Substitutions in a minibinder against a TetR family regulator

The target is a TetR family transcriptional regulator from Xenorhabdus thuongxuanensis, or possibly one domain of it. Its site is formed by several helices and a long loop. The binder has 82 residues in three helices, with the first making most of the contacts.

Target sequence: MKQAKTAKVAIELLMYDSAKRLAQPDKPSGCMLITATMNGSKQIEEVYHNVQEKRQNYQAILLKRMQQGIDDGDIAPDAPIHAMVDFYITVINGLTIQACDGANLDRLNQVIFNAIQAWPIFNGSIAH

Starting binder: SDSFLVILFAFRIFRFYLGFLESNIEDAGPSLDYMKKDLEELKAMVKNNEDDEDMDDDEKKFLKSELEDAEKSFDSLEKKLQ

Modelled complex:
């Protein structure tokens, strides 16, 4: 698979593919039960903590992609790429929670569409 | 490569669901079959991208390490349910 022409398209691809995987019809039903209880909130927090302890540097990997966008000229040189990465990782995490709560693919895709509308704010199209 | 990003985050989603099953093992039986199917799909994605020209050797090694770790974690959970 070829690299996307812009960092924006790469993030779109990542988010929409994530939503497609999360919305598969046979996903664990226990996930929805857990999110409906007070213990579910604690279990979700523990799962996120354990993912962080696996030494996955998702932020650094996405930052490298954002820096490539700066180098290629599709991201402004002064764009807040750390904040952009934090925002889109947060969106992806939220898609996971929504899917656990029973959201279908159309609902997840609507969240992604709205999240993409933030891109011009980061990339200097709207005054800070 | 952007294939690397997509596959890496697919493993991240797998780990998230597996962590739920480990935290709530009493309801894990039917969900384990789903996770096994998902793991086989991830394995196929890694295999299908072994010749990807846009993915460098370090990225390929990283995905292979992710698959090995995911298989180990799945096997550990499967044993706990037996």
């Amino acid at each position: 698979m070829k690299q996307a022409k812009t960092a924006k398209v790469a993030i779109e691809l990542l988010m929409y593919d994530s939503a497609k995987r999360l919305a598969q019809p046979d996903k664990p039903s226990g996930c929805m039960l857990i999110t409906a209880t007070m213990n579910g909130s604690k279990q979700i927090e523990e799962v996120y903590h354990n993912v962080q302890e696996k030494r996955q540097n998702y932020q650094a990997i996405l930052l490298k992609r954002m820096q490539q966008g700066i180098d290629d000229g599709d991201i402004a040189p002064d764009a807040p790429i750390h904040a952009m990465v934090d925002f889109y990782i947060t969106v992806i995490n939220g898609l996971t929670i929504q899917a656990c709560d029973g959201a279908n693919l159309d609902r997840l895709n609507q969240v992604i569409f709205n999240a993409i509308q933030a891109w011009p704010i980061f990339n200097g199209s709207i005054a800070h | 490569s952007d294939s690397f990003l997509v596959i890496l985050f697919a493993f991240r989603i797998f780990r998230f669901y597996l962590g739920f099953l480990e935290s709530n093992i009493e309801d894990a039986g039917p969900s384990l079959d789903y996770m096994k199917k998902d793991l086989e799909e991830l394995k196929a994605m890694v295999k299908n991208n072994e010749d990807d020209e846009d993915m460098d050797d370090d990225e390929k090694k990283f995905l292979k390490s992710e698959l090995e770790d995911a298989e180990k974690s799945f096997d550990s959970l499967e044993k706990k349910l037996q």

All structures and binding effects described here are predicted by computation, and none is measured. Each trial makes substitutions in the binder and is compared with the parent sequence, the best design so far.

What happens with Ser23→Thr in the first helix and Glu66→Tyr in the third? The modelled interface holds level, and the parent sequence stays. Threonine, like serine, only grazes the target's Val47. Tyrosine rests against the target's Gln56, to which glutamate made a hydrogen bond, so one contact replaces another.

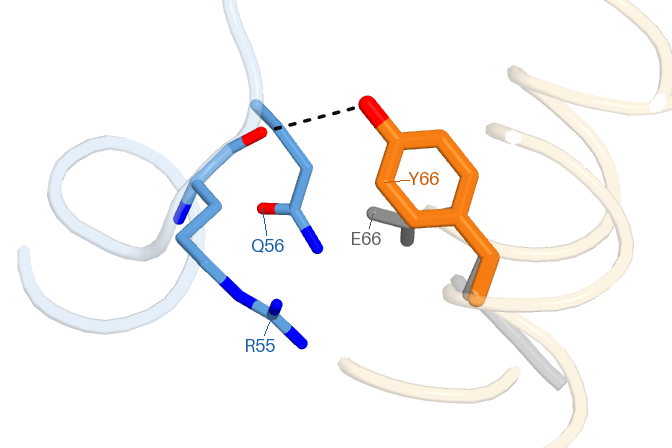
Glu66→Tyr beside the target's Arg55 and Gln56, with the old side chain gray, the new one orange and target residues blue. Dashes in these pictures mark polar contacts in a single prediction; the text follows the consensus of the predictions, so the two can differ.

How does Leu8→Tyr fare in the first helix? The modelled interface is about the same, so leucine stays. Tyrosine keeps leucine's contacts with the target's Tyr58 and Ile61 and adds a hydrogen bond to Asn57. Contacts elsewhere come and go, and the larger, more polar side chain brings no net advantage.

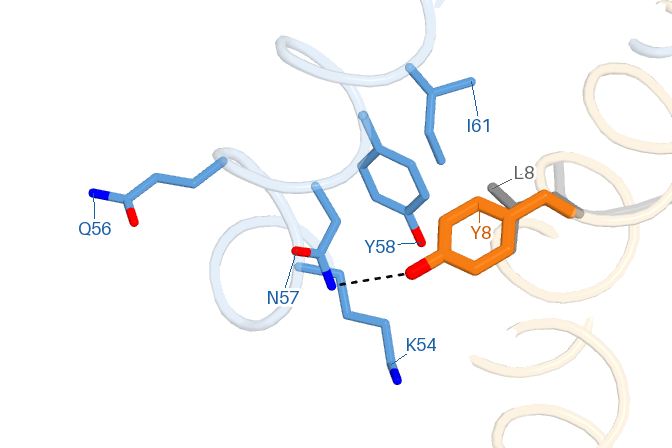
Leu8→Tyr with the target's Asn57, Tyr58 and Ile61.

What follows from Ser3→Gln, Arg12→Ala and Tyr17→Glu together? The modelled interface deteriorates, and all are discarded. In the parent sequence, Ser3 touches the target's Met1, Arg12 lies against Tyr58 and hydrogen bonds to Asn93, and Tyr17 meets Leu22, Pro28 and Cys31. The variant cannot be placed reliably. Losing the long arginine or putting a charge against nonpolar residues could each be costly, but their effects cannot be separated.

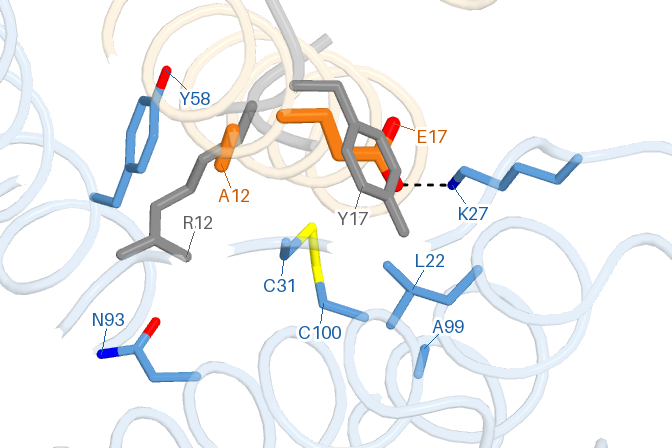
Tyr17→Glu and Arg12→Ala with the target's Leu22, Cys31, Tyr58 and Asn93.

And Leu5→His, near the start of the first helix? The modelled interface deteriorates sharply, so Leu5 stays. Leucine lies against the target's Arg65, close to the nonpolar Ile61 and Leu62. With histidine there is no dependable binding arrangement to inspect, but a flat polar ring plausibly suits this patch less well than a branched hydrocarbon.

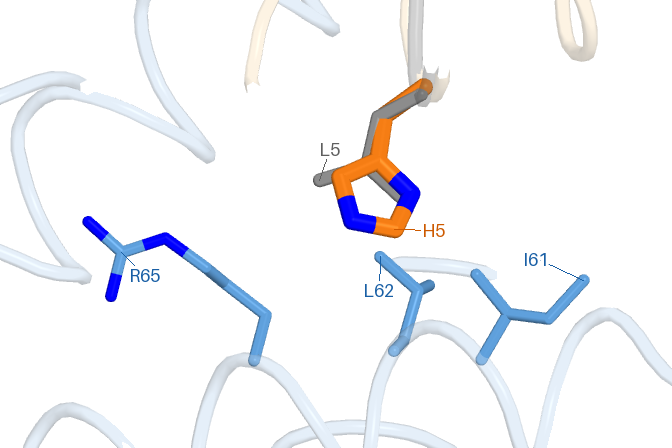
Leu5→His laid onto the parent sequence's pose, with the target's Ile61, Leu62 and Arg65.

What do Ser3→Ile, Phe16→Asn and Phe20→Met do as a group? The modelled interface deteriorates, and none is kept. Isoleucine preserves the contact with the target's Met1. Phe16 lay against the target's Val47, Tyr48, Thr96 and Cys100, whereas asparagine only brushes Asn93 and Thr96. Met20 retains Cys100 and gains Met32, but gives up Cys31, Ile34, Ile44 and Val47. The likely cost is nonpolar contact lost with little in return.

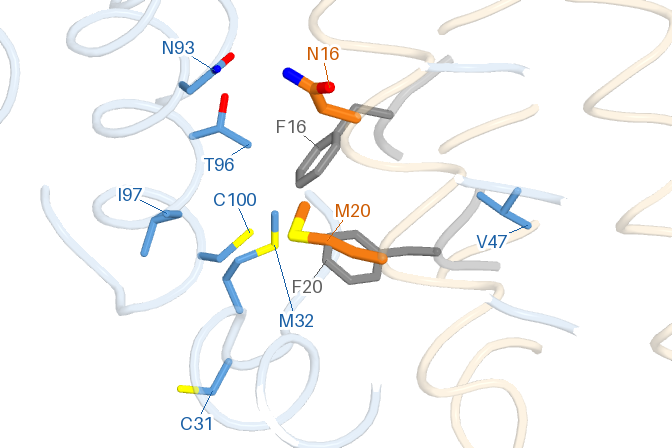
Phe20→Met and Phe16→Asn with the target's Cys31, Met32, Val47, Thr96 and Cys100.

What about Phe62→Lys in the third helix? The modelled interface deteriorates severely, and phenylalanine is retained. It makes only glancing contact with the target's Gln56, yet the lysine variant has no trustworthy placement. The contacts do not explain this. The ring may help hold the binder's own helices together.

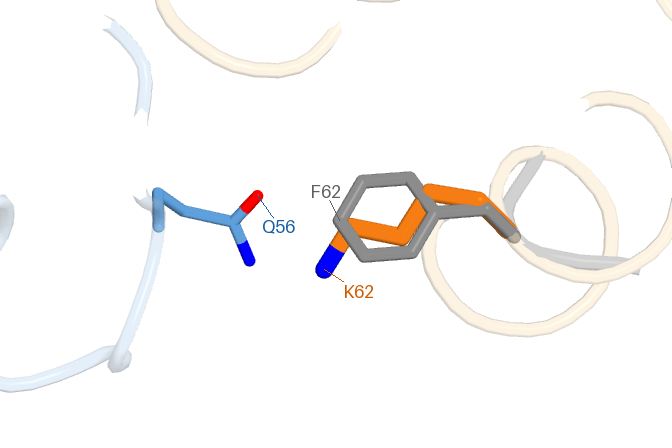
Phe62→Lys laid onto the parent sequence's pose, near the target's Gln56.

Where do Ser3→Leu and Arg12→Trp lead? They leave the modelled interface essentially unchanged and are not adopted. Leucine touches the target's Met1 as serine did. Tryptophan loses arginine's hydrogen bond to the target's Asn93, but keeps Tyr58 and adds Arg55. Its broad ring may make up for the missing bond.

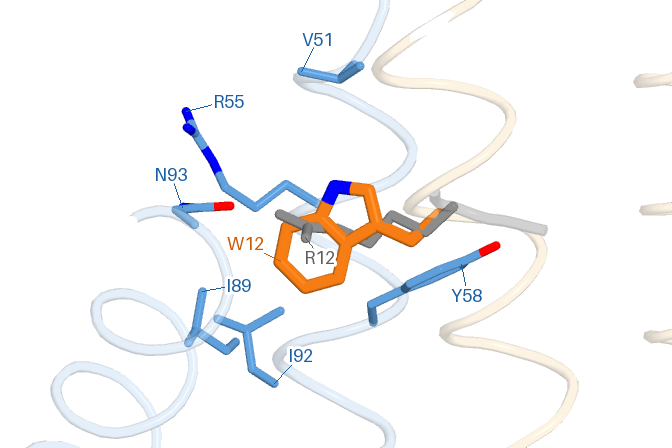
Arg12→Trp with the target's Arg55, Tyr58 and Asn93.

What is the effect of Asp52→Ile, in a binder loop? The modelled interface neither improves nor deteriorates appreciably, so the parent sequence stands. Aspartate scarcely reaches the target's Met1, and isoleucine makes no persistent contact. This position seems too peripheral for a nonpolar side chain to find a partner.

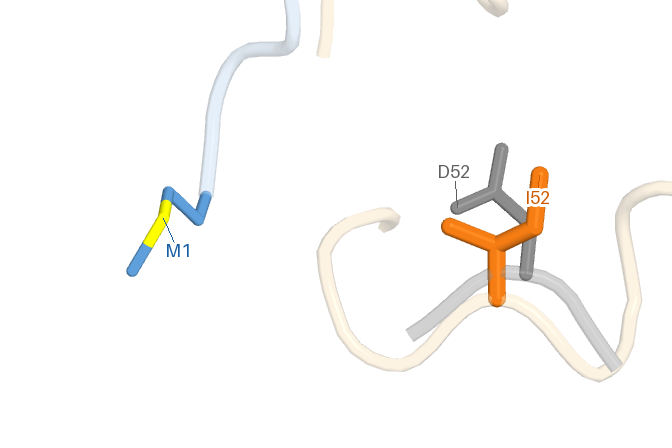
Asp52→Ile near the target's Met1.

How does the binder respond to Leu5→Lys? The modelled interface deteriorates greatly, and leucine again stays. Its contact with the target's Arg65 gives way to a complex too uncertain to read. Lysine might be repelled by that arginine, but histidine, which is usually neutral, was costly too. The shared explanation is probably a need for nonpolar packing.

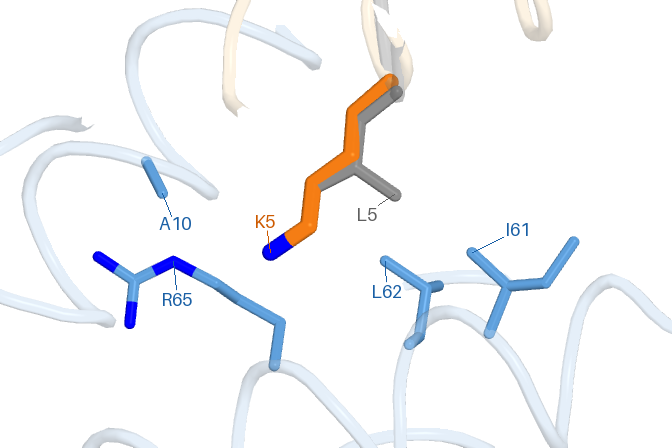
Leu5→Lys laid onto the parent sequence's pose, with the target's Ile61, Leu62 and Arg65.

What comes of Ile13→Glu with Phe16→Asp, in the middle of the first helix? The modelled interface improves, and this becomes the parent sequence. Isoleucine lay against the target's Ser18, Arg21 and Leu22. Glutamate keeps Leu22 while hydrogen bonding to Ser18 and forming a salt bridge with Arg21. Asp16 trades phenylalanine's nonpolar contacts for a salt bridge with the target's Arg55, and the binder shifts on the site. Pairing acids with these arginines probably helps, though the credit belongs to both substitutions jointly.

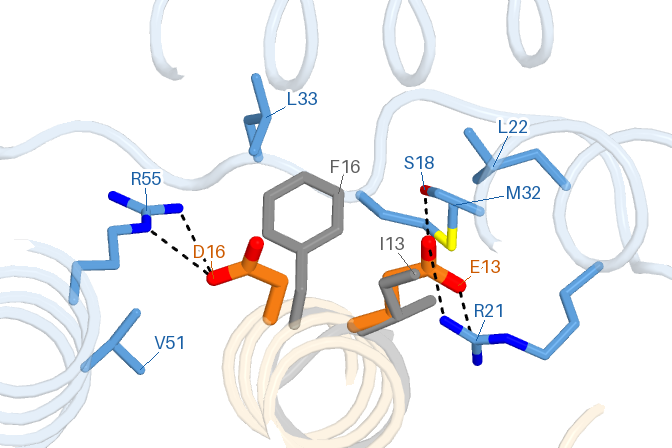
Phe16→Asp and Ile13→Glu with the target's Ser18, Arg21, Leu22 and Arg55.

What if Asp16→Asn and Tyr17→His are combined with Glu41→Arg in the second helix? The modelled interface deteriorates, so the parent sequence is kept. Asparagine is close to aspartate in shape but uncharged, and the salt bridge with the target's Arg55 disappears. Tyr17 rested on the target's Pro28 and Met32, while histidine only skims that loop. Arg41 loses a faint contact with the target's Gln24. The missing salt bridge and looser loop contact are both plausible causes.

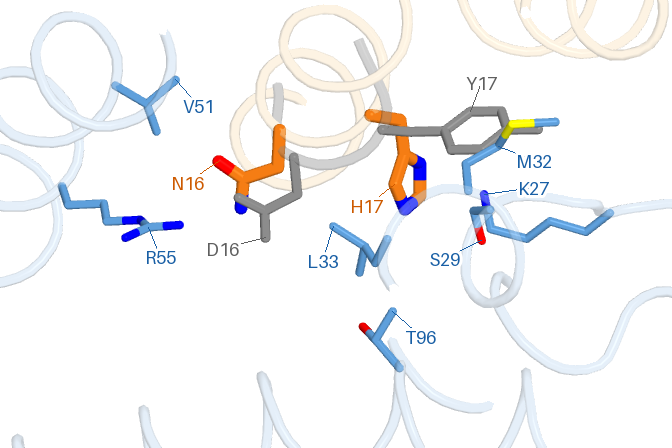
Tyr17→His and Asp16→Asn with the target's Lys27, Met32, Val51 and Arg55.

How do Arg12→Phe and Asp52→Ser turn out? The modelled interface deteriorates, and both are dropped. Phenylalanine lies against the target's Arg55 and Tyr58, removing a close approach of positive charges but also the hydrogen bond to Asn93. Position 52 stays clear of the target. The lost bond may matter, although tryptophan did without it in an earlier parent sequence, and an indirect effect of serine cannot be excluded.

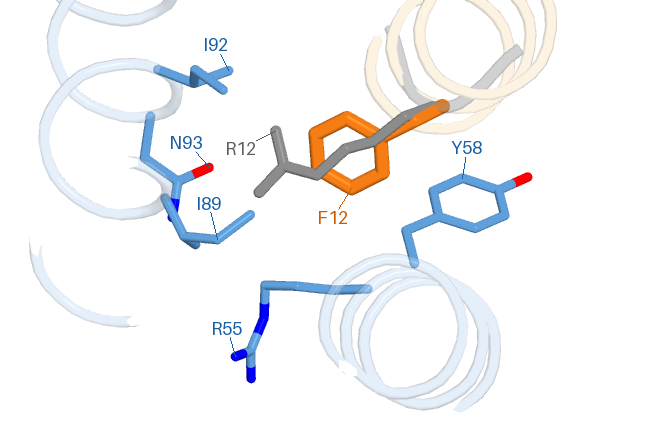
Arg12→Phe with the target's Arg55, Tyr58 and Asn93.

What does Phe9→Leu do in the first helix? The modelled interface improves, and leucine enters the parent sequence. It keeps phenylalanine's contacts with the target's Leu14, Tyr58 and Ile92, while those with Leu62 and Ile89 and a backbone hydrogen bond to Arg21 are lost. Meanwhile, the backbone of the binder's Leu5 gains a hydrogen bond to the target's Tyr58. This substitution stands alone, so the gain is its own. Perhaps the smaller side chain lets the helix settle more comfortably.

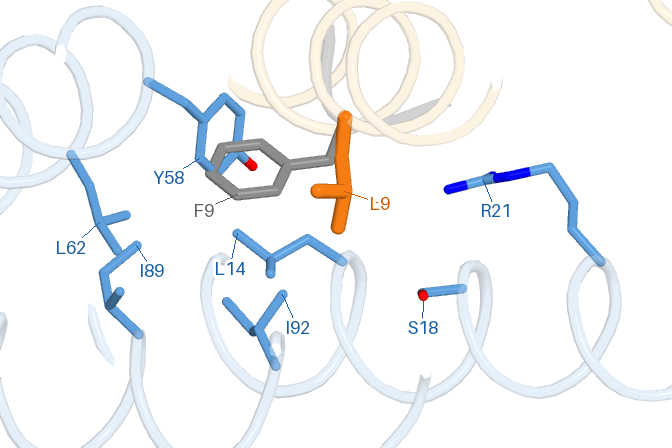
Phe9→Leu with the target's Leu14, Tyr58, Leu62, Ile89 and Ile92.

What results from Asp2→Asn and Ser23→Gly, toward opposite ends of the first helix? The modelled interface deteriorates markedly, and neither is carried forward. Asparagine keeps the target's Ala10 and touches Gln3 and Ala4, but loses aspartate's salt bridge with Arg65. Ser23 grazed the target's Ile34, Ile44 and Val47, and glycine grazes only Ile44. Glycine tends to destabilize helices, a possible cause, but this trial cannot apportion the loss.

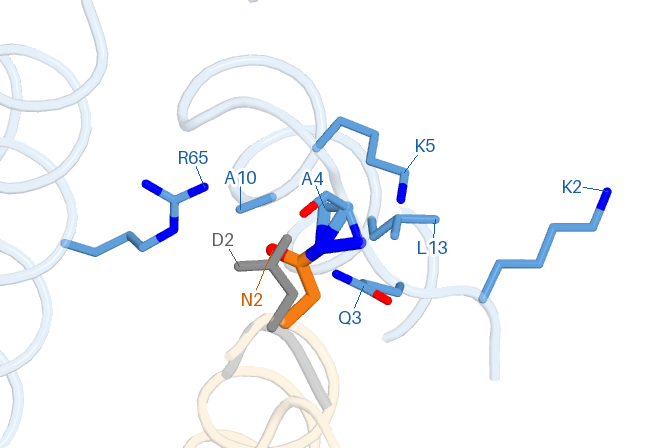
Asp2→Asn with the target's Gln3, Ala4, Ala10 and Arg65.

And Lys37→Arg in the second helix? The modelled interface stays much as it was, and lysine remains. Both side chains form a salt bridge with the target's Asp26, so either source of positive charge appears to serve.

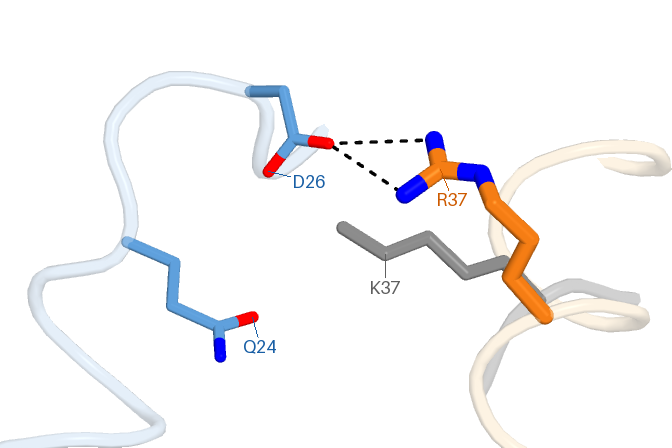
Lys37→Arg with the target's Gln24 and Asp26.

What happens when Asp2→Asn accompanies Tyr17→Met and Leu21→Tyr? The modelled interface improves, and all three join the parent sequence. Asn2 replaces the salt bridge to the target's Arg65 with a hydrogen bond, and also bonds to the backbone of Ala4 and Thr6. Met17 keeps the target's Pro28 but leaves Met32. Leu21 had no lasting contact, whereas tyrosine lies against the target's Pro28 and Gly30 and hydrogen bonds to the Gly30 backbone. No substitution can claim the gain alone, but Asn2 is tolerated here, which casts suspicion on Gly23 in the earlier pairing.

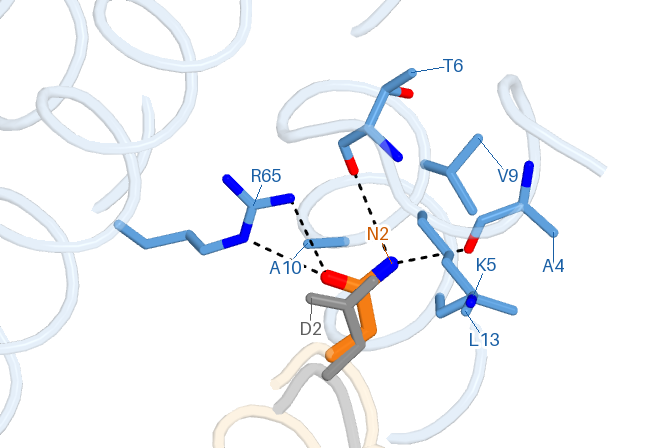
Asp2→Asn with the target's Ala4, Thr6, Ala10 and Arg65.

This last variant is the best overall. It carries Asp2→Asn, Phe9→Leu, Ile13→Glu, Phe16→Asp, Tyr17→Met and Leu21→Tyr, and its modelled interface is confidently placed and far better than the starting one.

Final binder: SNSFLVILLAFREFRDMLGFYESNIEDAGPSLDYMKKDLEELKAMVKNNEDDEDMDDDEKKFLKSELEDAEKSFDSLEKKLQ

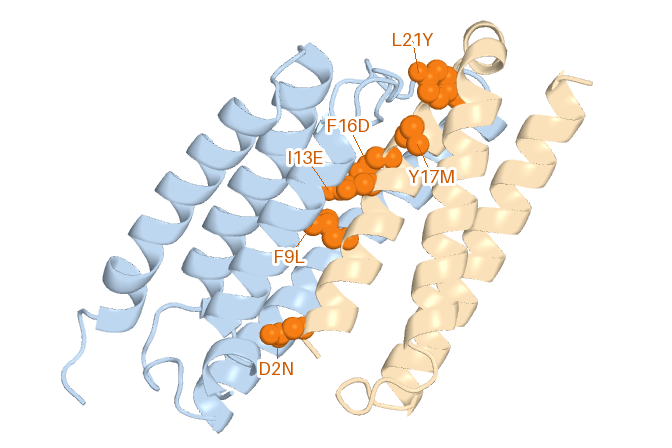
The whole final complex, with the target pale blue, the binder pale orange and side chains that differ from the start as orange spheres.

What does this target want from a binder? The predictions favor a helix with nonpolar side chains toward one end: Leu5, Leu8 and Leu9 gather around the target's Tyr58, reaching Leu14, Ile61, Leu62 and Ile92 between them. Leucine is preferred to phenylalanine at position 9. In the middle, they favor the acids Glu13 and Asp16 facing the target's Arg21 and Arg55, with Arg12 reaching Asn93.

Farther along, the binder's Met17, Phe20 and Tyr21 cover the target's loop from Pro28 to Met32, supported by Tyr34 from the second helix. At the helix's start, Asn2 supplies hydrogen bonds. Several of these residues arrived together, so they are supported as combinations.

The predictions argue most clearly against histidine or lysine at binder position 5 and lysine at position 62, despite that position's sparse contact. Less certainly, because other substitutions came with them, they disfavor glycine at 23, asparagine at 16, alanine or phenylalanine at 12, and glutamate or histidine at 17.